Mutational analysis of a minibinder designed against Bordetella EnvC

The target is the murein hydrolase activator EnvC from Bordetella.

Target sequence: MRGAVIGRFGKAREGGGQWRGLFIRSDSGSPVKAIASGRVVFSEWMRGFGNLLIVDHGDAYLSIYGNNDSLLKQVGQAVDGGETIATVGNTGGNPESGLYFEIRHKGNPIDPLSWASLK

Starting minibinder sequence: ESLFEFLEEFPDEEVMEILEEKIENFDNLSDDEQMDFLIIIIEAYRKSEGSPQARAYRYVYERLLEIIRR

Predicted complex (target, then binder):
């Protein structure tokens, strides 16, 4: 899935605070794809994040996919890198449709662009 | 000690009481705090797999899911 990055890790966001991930503007219904293989460890609606999916990739890496319209995977399911796991929505309170995306390492948010560009 | 460091030890009755209190207060946390707590619990459960503590952390994670789902 490609789109314009309109929220960047570490930058101020509307409503205060800083982005702890990326927000990527995209048309509602667009496929959200797993960044790497892993296993789903969370698949629920959550206040402030909308329909939220979390994938465990091992080595204490988690990827987090928020603001989704629908979630196509359930806890326990394996996913492949590039597999469609959700669809873009606006369920996380963001006025734009798009993907909220985080990567956590050992529980700490890291800049997803630095991780993605190396892989 | 931070909650993260606290959770890296095996849970005893005191730890479980603190976790239960935080779960009961979950809805009062900010959005970012809720995400942070969720991630801490997910990591604690994953780290505990195969150890005696796994049952306790699985219980905590399942309780948290019940709160989120309601």
């Amino acid at each position: 899935m490609r789109g314009a990055v309109i929220g960047r890790f570490g930058k101020a966001r509307e409503g205060g605070g800083q982005w702890r991930g990326l927000f990527i503007r995209s048309d509602s219904g667009s496929p959200v794809k797993a960044i790497a293989s892993g296993r789903v460890v969370f698949s629920e609606w959550m206040r402030g994040f909308g329909n939220l999916l979390i994938v465990d990739h091992g080595d204490a890496y988690l990827s987090i996919y928020g603001n989704n319209d629908s979630l196509l995977k359930q806890v326990g399911q394996a996913v492949d890198g590039g597999e469609t796991i959700a669809t873009v929505g606006n369920t996380g309170g963001n006025p734009e449709s798009g993907l909220y995306f985080e990567i956590r390492h050992k529980g700490n948010p890291i800049d997803p662009l630095s991780w993605a560009s190396l892989k | 000690e931070s909650l993260f460091e606290f959770l890296e030890e095996f849970p005893d009755e005191e730890v479980m009481e603190i976790l239960e209190e935080k779960i009961e207060n979950f809805d009062n946390l900010s959005d970012d705090e809720q995400m942070d707590f969720l991630i801490i619990i997910i990591e604690a459960y994953r780290k505990s797999e195969g150890s005696p503590q796994a049952r306790a952390y699985r219980y905590v994670y399942e309780r948290l899911l019940e709160i989120i789902r309601r």

All structures here are computed, and every effect on binding is a prediction drawn from them rather than a measurement.

When M35L, I39V and E43L are introduced together into helix 3 of the starting binder, the complex is predicted to be tighter. L35 keeps the methionine's contacts with target F49 and I64 but exchanges L52 for R104. V39 stays against target L62 and G107 and also reaches R104. At position 43, a glutamate that only grazes the target gives way to a leucine resting on target A60, L62 and K106. Elsewhere, binder I68 gains contact with target M46, and binder R46 comes near the like-charged target R39. Covering a largely nonpolar patch with leucine in place of a carboxylate is a plausible source of the gain, although no mutation can be credited separately. This mutant becomes the template, the best design so far, on which further mutations are made.

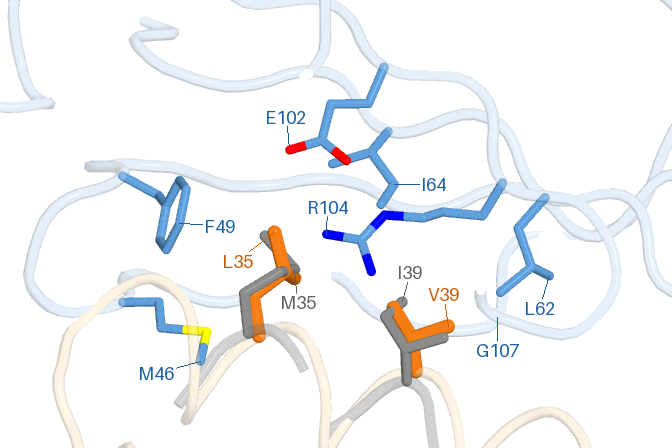
M35L and I39V are shown with old side chains in gray, new ones in orange, and target residues, including F49, L62, I64 and R104, in blue. In every panel, a dashed line is a polar contact in that particular model; some don't hold up in repeat predictions, and the text doesn't count them.

The mutant combining Q34W and L35W in helix 3 with I68M in helix 4 receives a computed verdict of strongly detrimental. W34 lies against target M46, which the glutamine only brushes, and W35 contacts target F49, L52 and I64. M68 leaves target F42 and M46 for R47, with which it forms a backbone hydrogen bond. Meanwhile, target R47 loses its backbone hydrogen bonds with binder D27 and L29 and its salt bridge with binder D31. The bulkier side chains may displace this polar network, at a cost that the new packing does not repay. The template is retained.

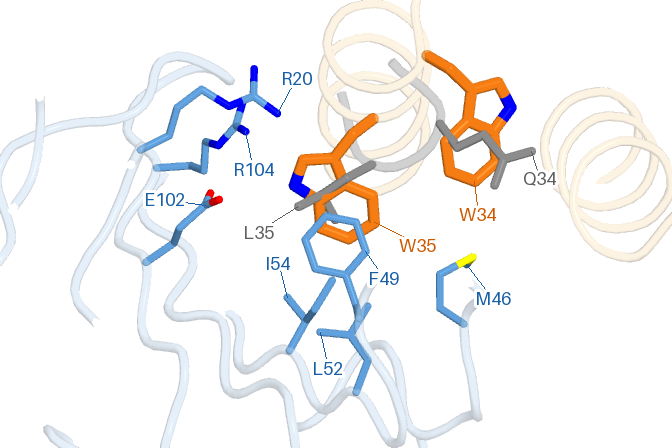
L35W and Q34W are shown among target residues including M46, F49, L52 and I54.

Compared with the template, the mutant carrying F26K, L29V and I68L is predicted to bind far more weakly. Two of the mutations preserve their contacts: V29, in the loop before helix 3, keeps the backbone hydrogen bond to target R47, and L68 remains on target F42 and M46. In helix 2, a phenylalanine at the edge of target M46 becomes a lysine with a backbone hydrogen bond to R47, while binder D27 loses its own. New contacts of binder F4 with target G107 and binder L38 with target I54 do not compensate. A positive charge near target R47 is a reasonable suspect, but this mutant does not isolate it, and all three mutations are dropped.

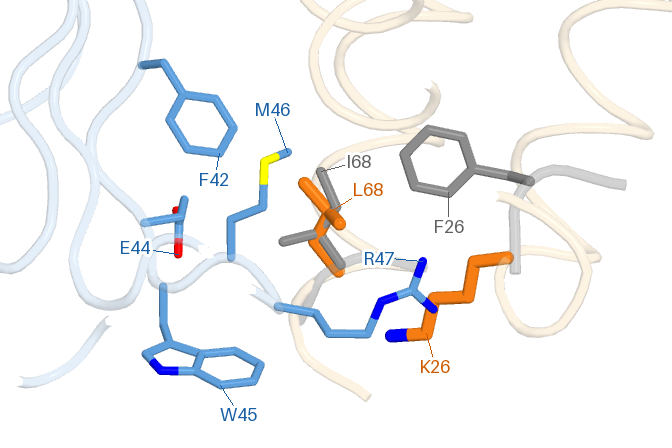
I68L and F26K are shown with target F42, E44, W45, M46 and R47.

According to the model, L65V probably does not alter affinity for the target. L65, in helix 4, touches both F42 and E44 of the target, whereas the shorter valine reaches only E44. The contact with F42 thus seems dispensable from this position, perhaps because binder L38 and I68 also cover that ring. The template keeps L65.

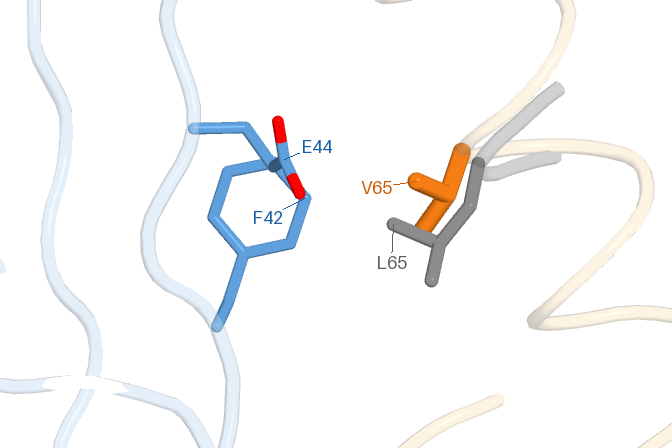
L65V is shown beside target F42 and E44.

S30W appears to have no effect on predicted binding. Serine and tryptophan at this loop position both make only glancing contact with target R47, so the large ring adds little to the interface. The mutation is not carried forward.

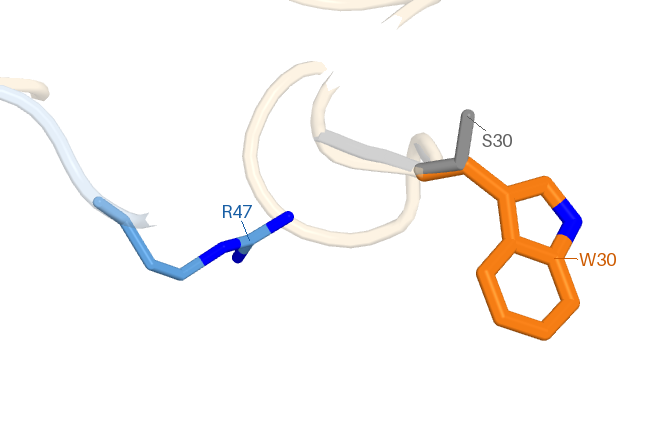
S30W is shown beside target R47.

For F26R, the modeled outcome is a binder likely much looser than the template. The phenylalanine has only marginal contact with target M46, but the arginine brings a positive charge close to target R47. As in the mutant containing F26K, binder D27 loses its backbone hydrogen bond to R47 and binder L38 gains contact with target I54. Here a single mutation is enough for a large loss. Charge repulsion is a likely contributor, and removing the aromatic ring may also unsettle the binder's own structure around the loop. F26 is retained.

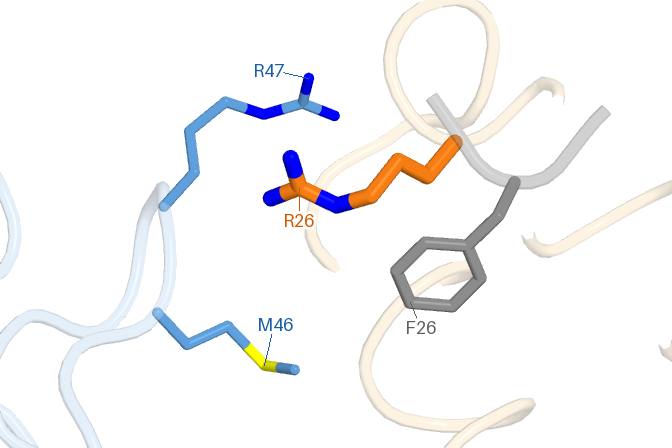
F26R is shown with target M46 and R47.

When D27A is introduced into helix 2, the modeled complex is tighter. Alanine makes the same backbone hydrogen bond to target R47 as aspartate, so the contacts do not explain the improvement. They do show that this bond needs no carboxylate at position 27, even though the partner residue is an arginine. D27A joins the template.

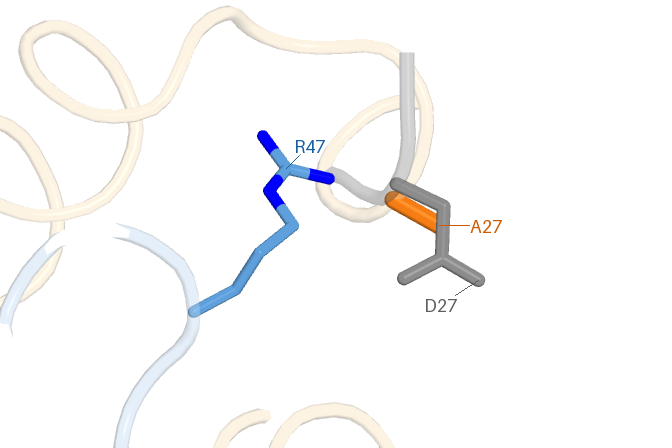
D27A is shown beside target R47.

The computed verdict on L29M is that it is inconsequential. Methionine preserves the loop's backbone hydrogen bond to target R47, and an interaction through the main chain can reasonably survive an exchange between nonpolar side chains of similar size. The template keeps L29.

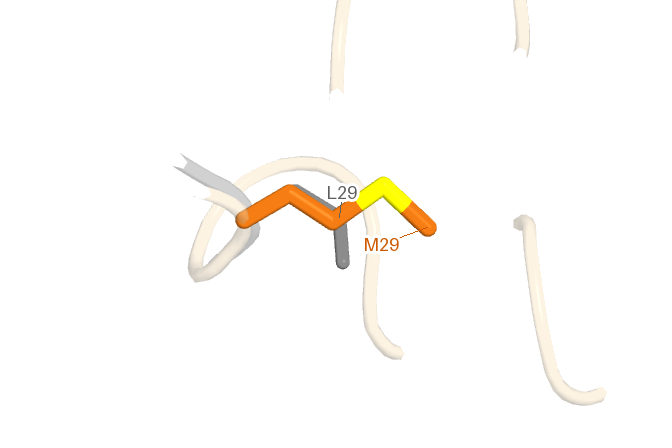
L29M is shown, with no target residue near enough to be drawn.

Against the template, E20S is predicted to be equivalent. This helix 2 position has no persistent contact with the target as either glutamate or serine, which is consistent with the lack of effect. The mutation is set aside.

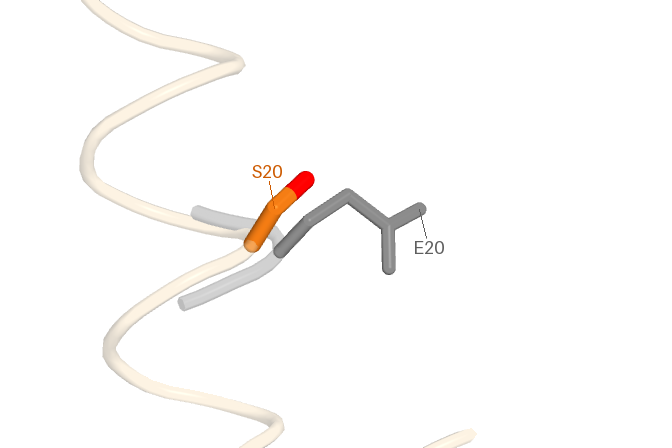
E20S is shown without target residues, as none lies close by.

According to the model, the combination of L29R, Q34D and L65R probably lowers affinity sharply. R29 loses the backbone hydrogen bond to target R47 and only skims that residue. D34, like the glutamine, remains at the fringe of target M46 and R47. R65 trades packing against target F42 and E44 for a salt bridge with E44, and binder D31 gains contact with target F49. Since L65V gives up F42 without penalty, suspicion falls more on L29R, which again places a positive charge near target R47, although the other mutations may contribute. The new salt bridge does not rescue the mutant, and the template stands.

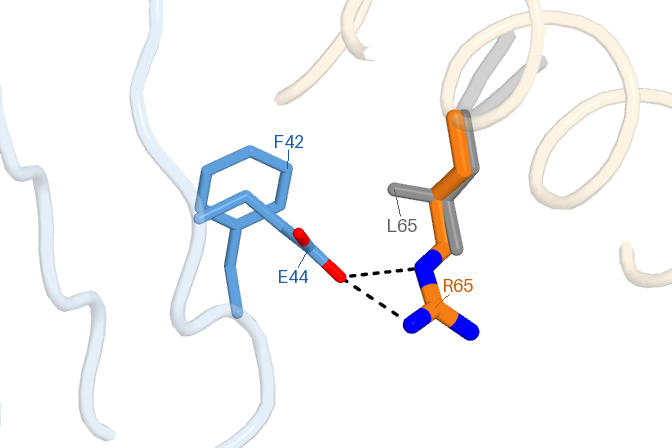
L65R is shown beside target F42 and E44.

I40A appears to leave modeled binding unchanged. The isoleucine, in helix 3, lightly touches target K106 and G107, and the alanine makes no lasting contact. Binder F4 picks up target K106 and binder D31 picks up target F49. Either these contacts offset a small loss or I40 contributes little to begin with. The template keeps I40.

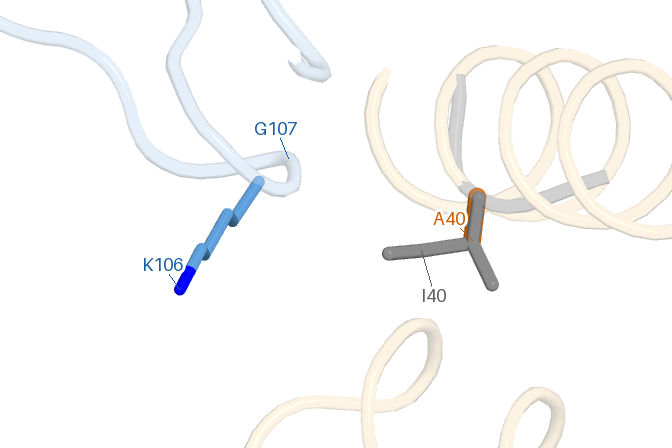
I40A is shown with target K106 and G107.

For E49L, the predicted outcome is a binder likely on par with the template. Neither side chain at this loop position engages the target steadily, so the added hydrophobic surface has no partner across the interface. E49L is not adopted.

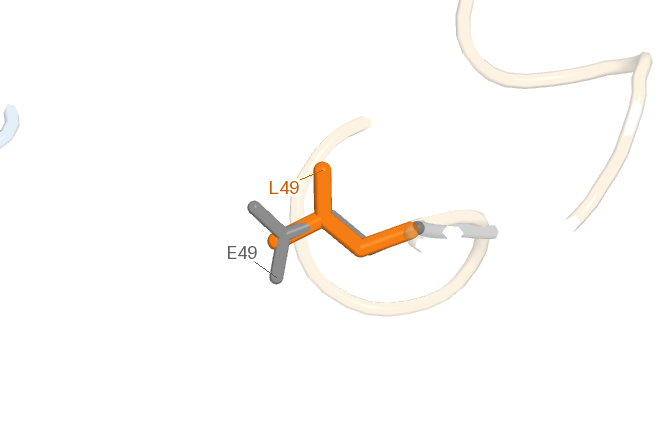
E49L is shown, with no target residue within drawing range.

When F26L, L35Y and I68V are introduced together, the complex is predicted to be much weaker. Locally the tyrosine looks attractive: it keeps the leucine's contacts with target F49 and I64, adds M46, L52 and E102, and forms a hydrogen bond with E102. However, L26 loses its slight contact with target M46, and V68 retains M46 but no longer reaches F42. The backbone hydrogen bonds from binder A27 and L29 to target R47 disappear, as does that from binder D32 to target R20.

Both mutants with a large aromatic residue at position 35 therefore lose hydrogen bonds to target R47. This suggests that extra bulk there shifts the binder off its polar contacts, though both also alter I68 and neither isolates the cause. The template is unchanged.

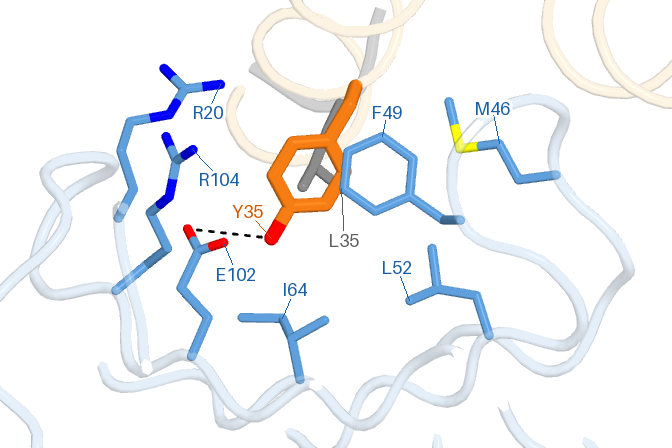
L35Y is shown among target residues including M46, F49, L52, I64 and E102.

The computed verdict on E1S is that it is beneficial. The binder's N-terminal residue has no stable contact with the target before or after the mutation, so the contacts offer no explanation. Like D27A, it removes a negative charge, but so do the neutral E20S and E49L, which argues against a simple rule about net charge. E1S is added to the template.

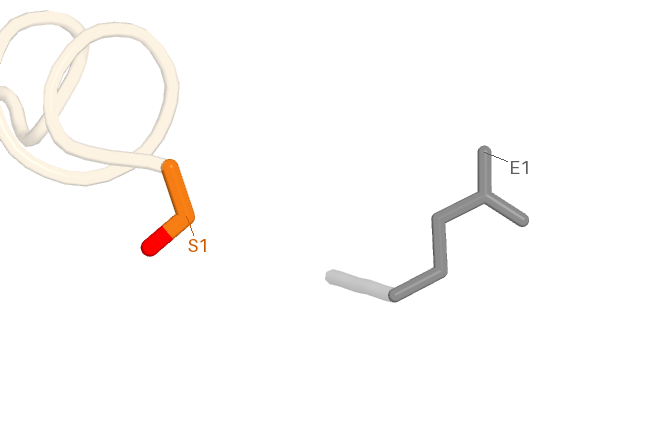
E1S is shown with the old binder superposed on the new pose and no target residue close enough to be drawn.

Compared with this updated template, L29M is again predicted to be equivalent. The backbone hydrogen bond to target R47 persists with methionine, as it does in the earlier background. L29 stays in place.

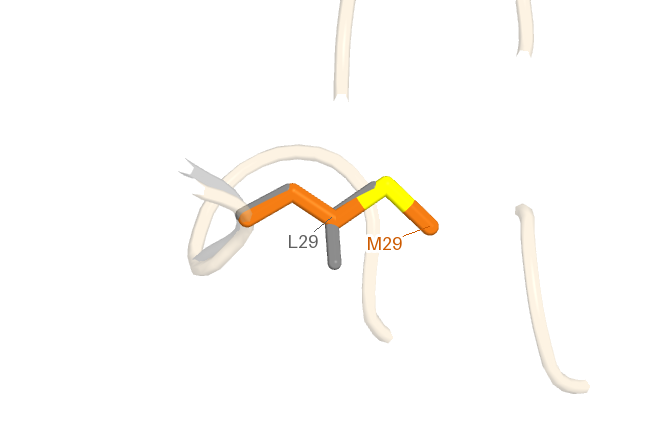
L29M is shown alone, as no target residue is close enough to include.

According to the model, A44M, E49L and Y61F together probably leave affinity unaltered. Binder positions 44, in helix 3, and 49, in the following loop, have no regular contact with the target in either form. In helix 4, F61 still rests against target F42 but, lacking the hydroxyl, loses the hydrogen bond to the backbone of target V41. Binder V39 gains contact with target R104, an interaction that comes and goes between models, while binder I42 loses target L62. The tyrosine's hydrogen bond seems not to be essential, at least in this combination. None of these mutations is kept.

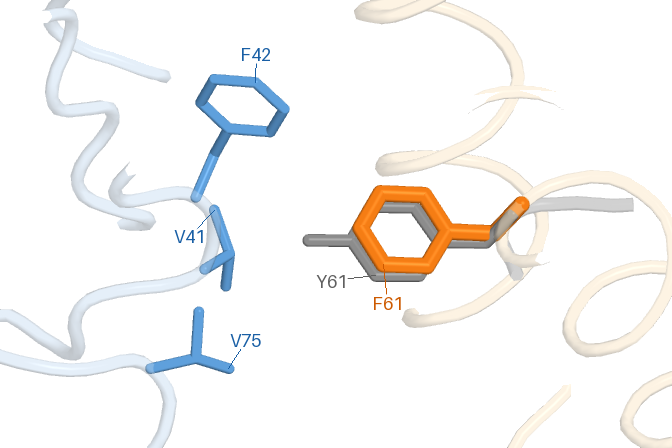
Y61F is shown with target V41, F42 and V75.

The combination of E17R, L29M and E49L appears to have no effect on predicted binding. Position 17, in helix 2, and position 49 remain out of steady contact with the target, M29 keeps the backbone hydrogen bond to target R47, and binder V39 again reaches target R104. A new arginine is tolerated here, which suggests that the losses seen with basic residues at positions 26 and 29 depend on their location. The template is retained.

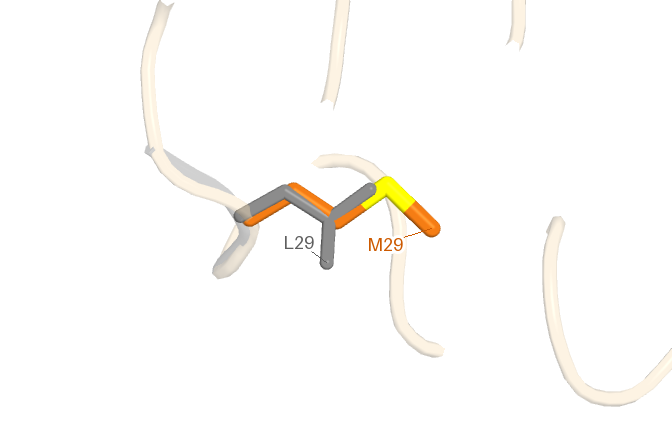
L29M is shown, with no neighboring target residue to draw.

The best design overall carries E1S, D27A, M35L, I39V and E43L. It is predicted to bind far better than the starting minibinder, and its interface is modeled with confidence.

Final minibinder sequence: SSLFEFLEEFPDEEVMEILEEKIENFANLSDDEQLDFLVIIILAYRKSEGSPQARAYRYVYERLLEIIRR

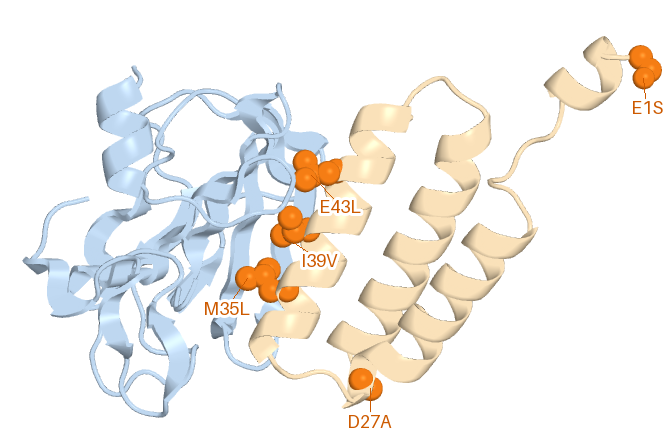
The whole final complex is shown with the target in pale blue, the binder in pale orange, and side chains that differ from the start as orange spheres.

The predictions favor a binder whose helix 3 presents a row of moderately sized aliphatic side chains. L35 sits on target F49 and I64, L38 on target F42 and M46, V39 on target L62 and G107, I42 on target V41 and L62, and L43 on target A60, L62 and K106. Helix 4 completes the cover of target F42 with an aromatic residue at position 61 and aliphatic ones at 65 and 68. Valine suffices at 65, whereas isoleucine is the safest choice at 68, where replacements occur only in strongly disfavored combinations.

Around this nonpolar center, the favored models pair opposite charges: binder D31 with target R47, binder D32 with target R20, binder D36 with target R20 and R104, binder R46 with target D56, and binder R69 with target E44. These binder residues are never mutated, so their individual importance is untested. Backbone hydrogen bonds from binder positions 27 and 29 also hold target R47, and every mutant with a large predicted loss breaks at least one of them. In this part of the binder, the predictions favor phenylalanine at 26, alanine over aspartate at 27, and leucine or methionine at 29. They argue against positive charge at 26 and, less certainly, against arginine at 29 and large aromatic residues at 35, even when these add contacts. Mutations away from the interface are mostly predicted to be neutral, apart from the unexplained preference for serine at position 1.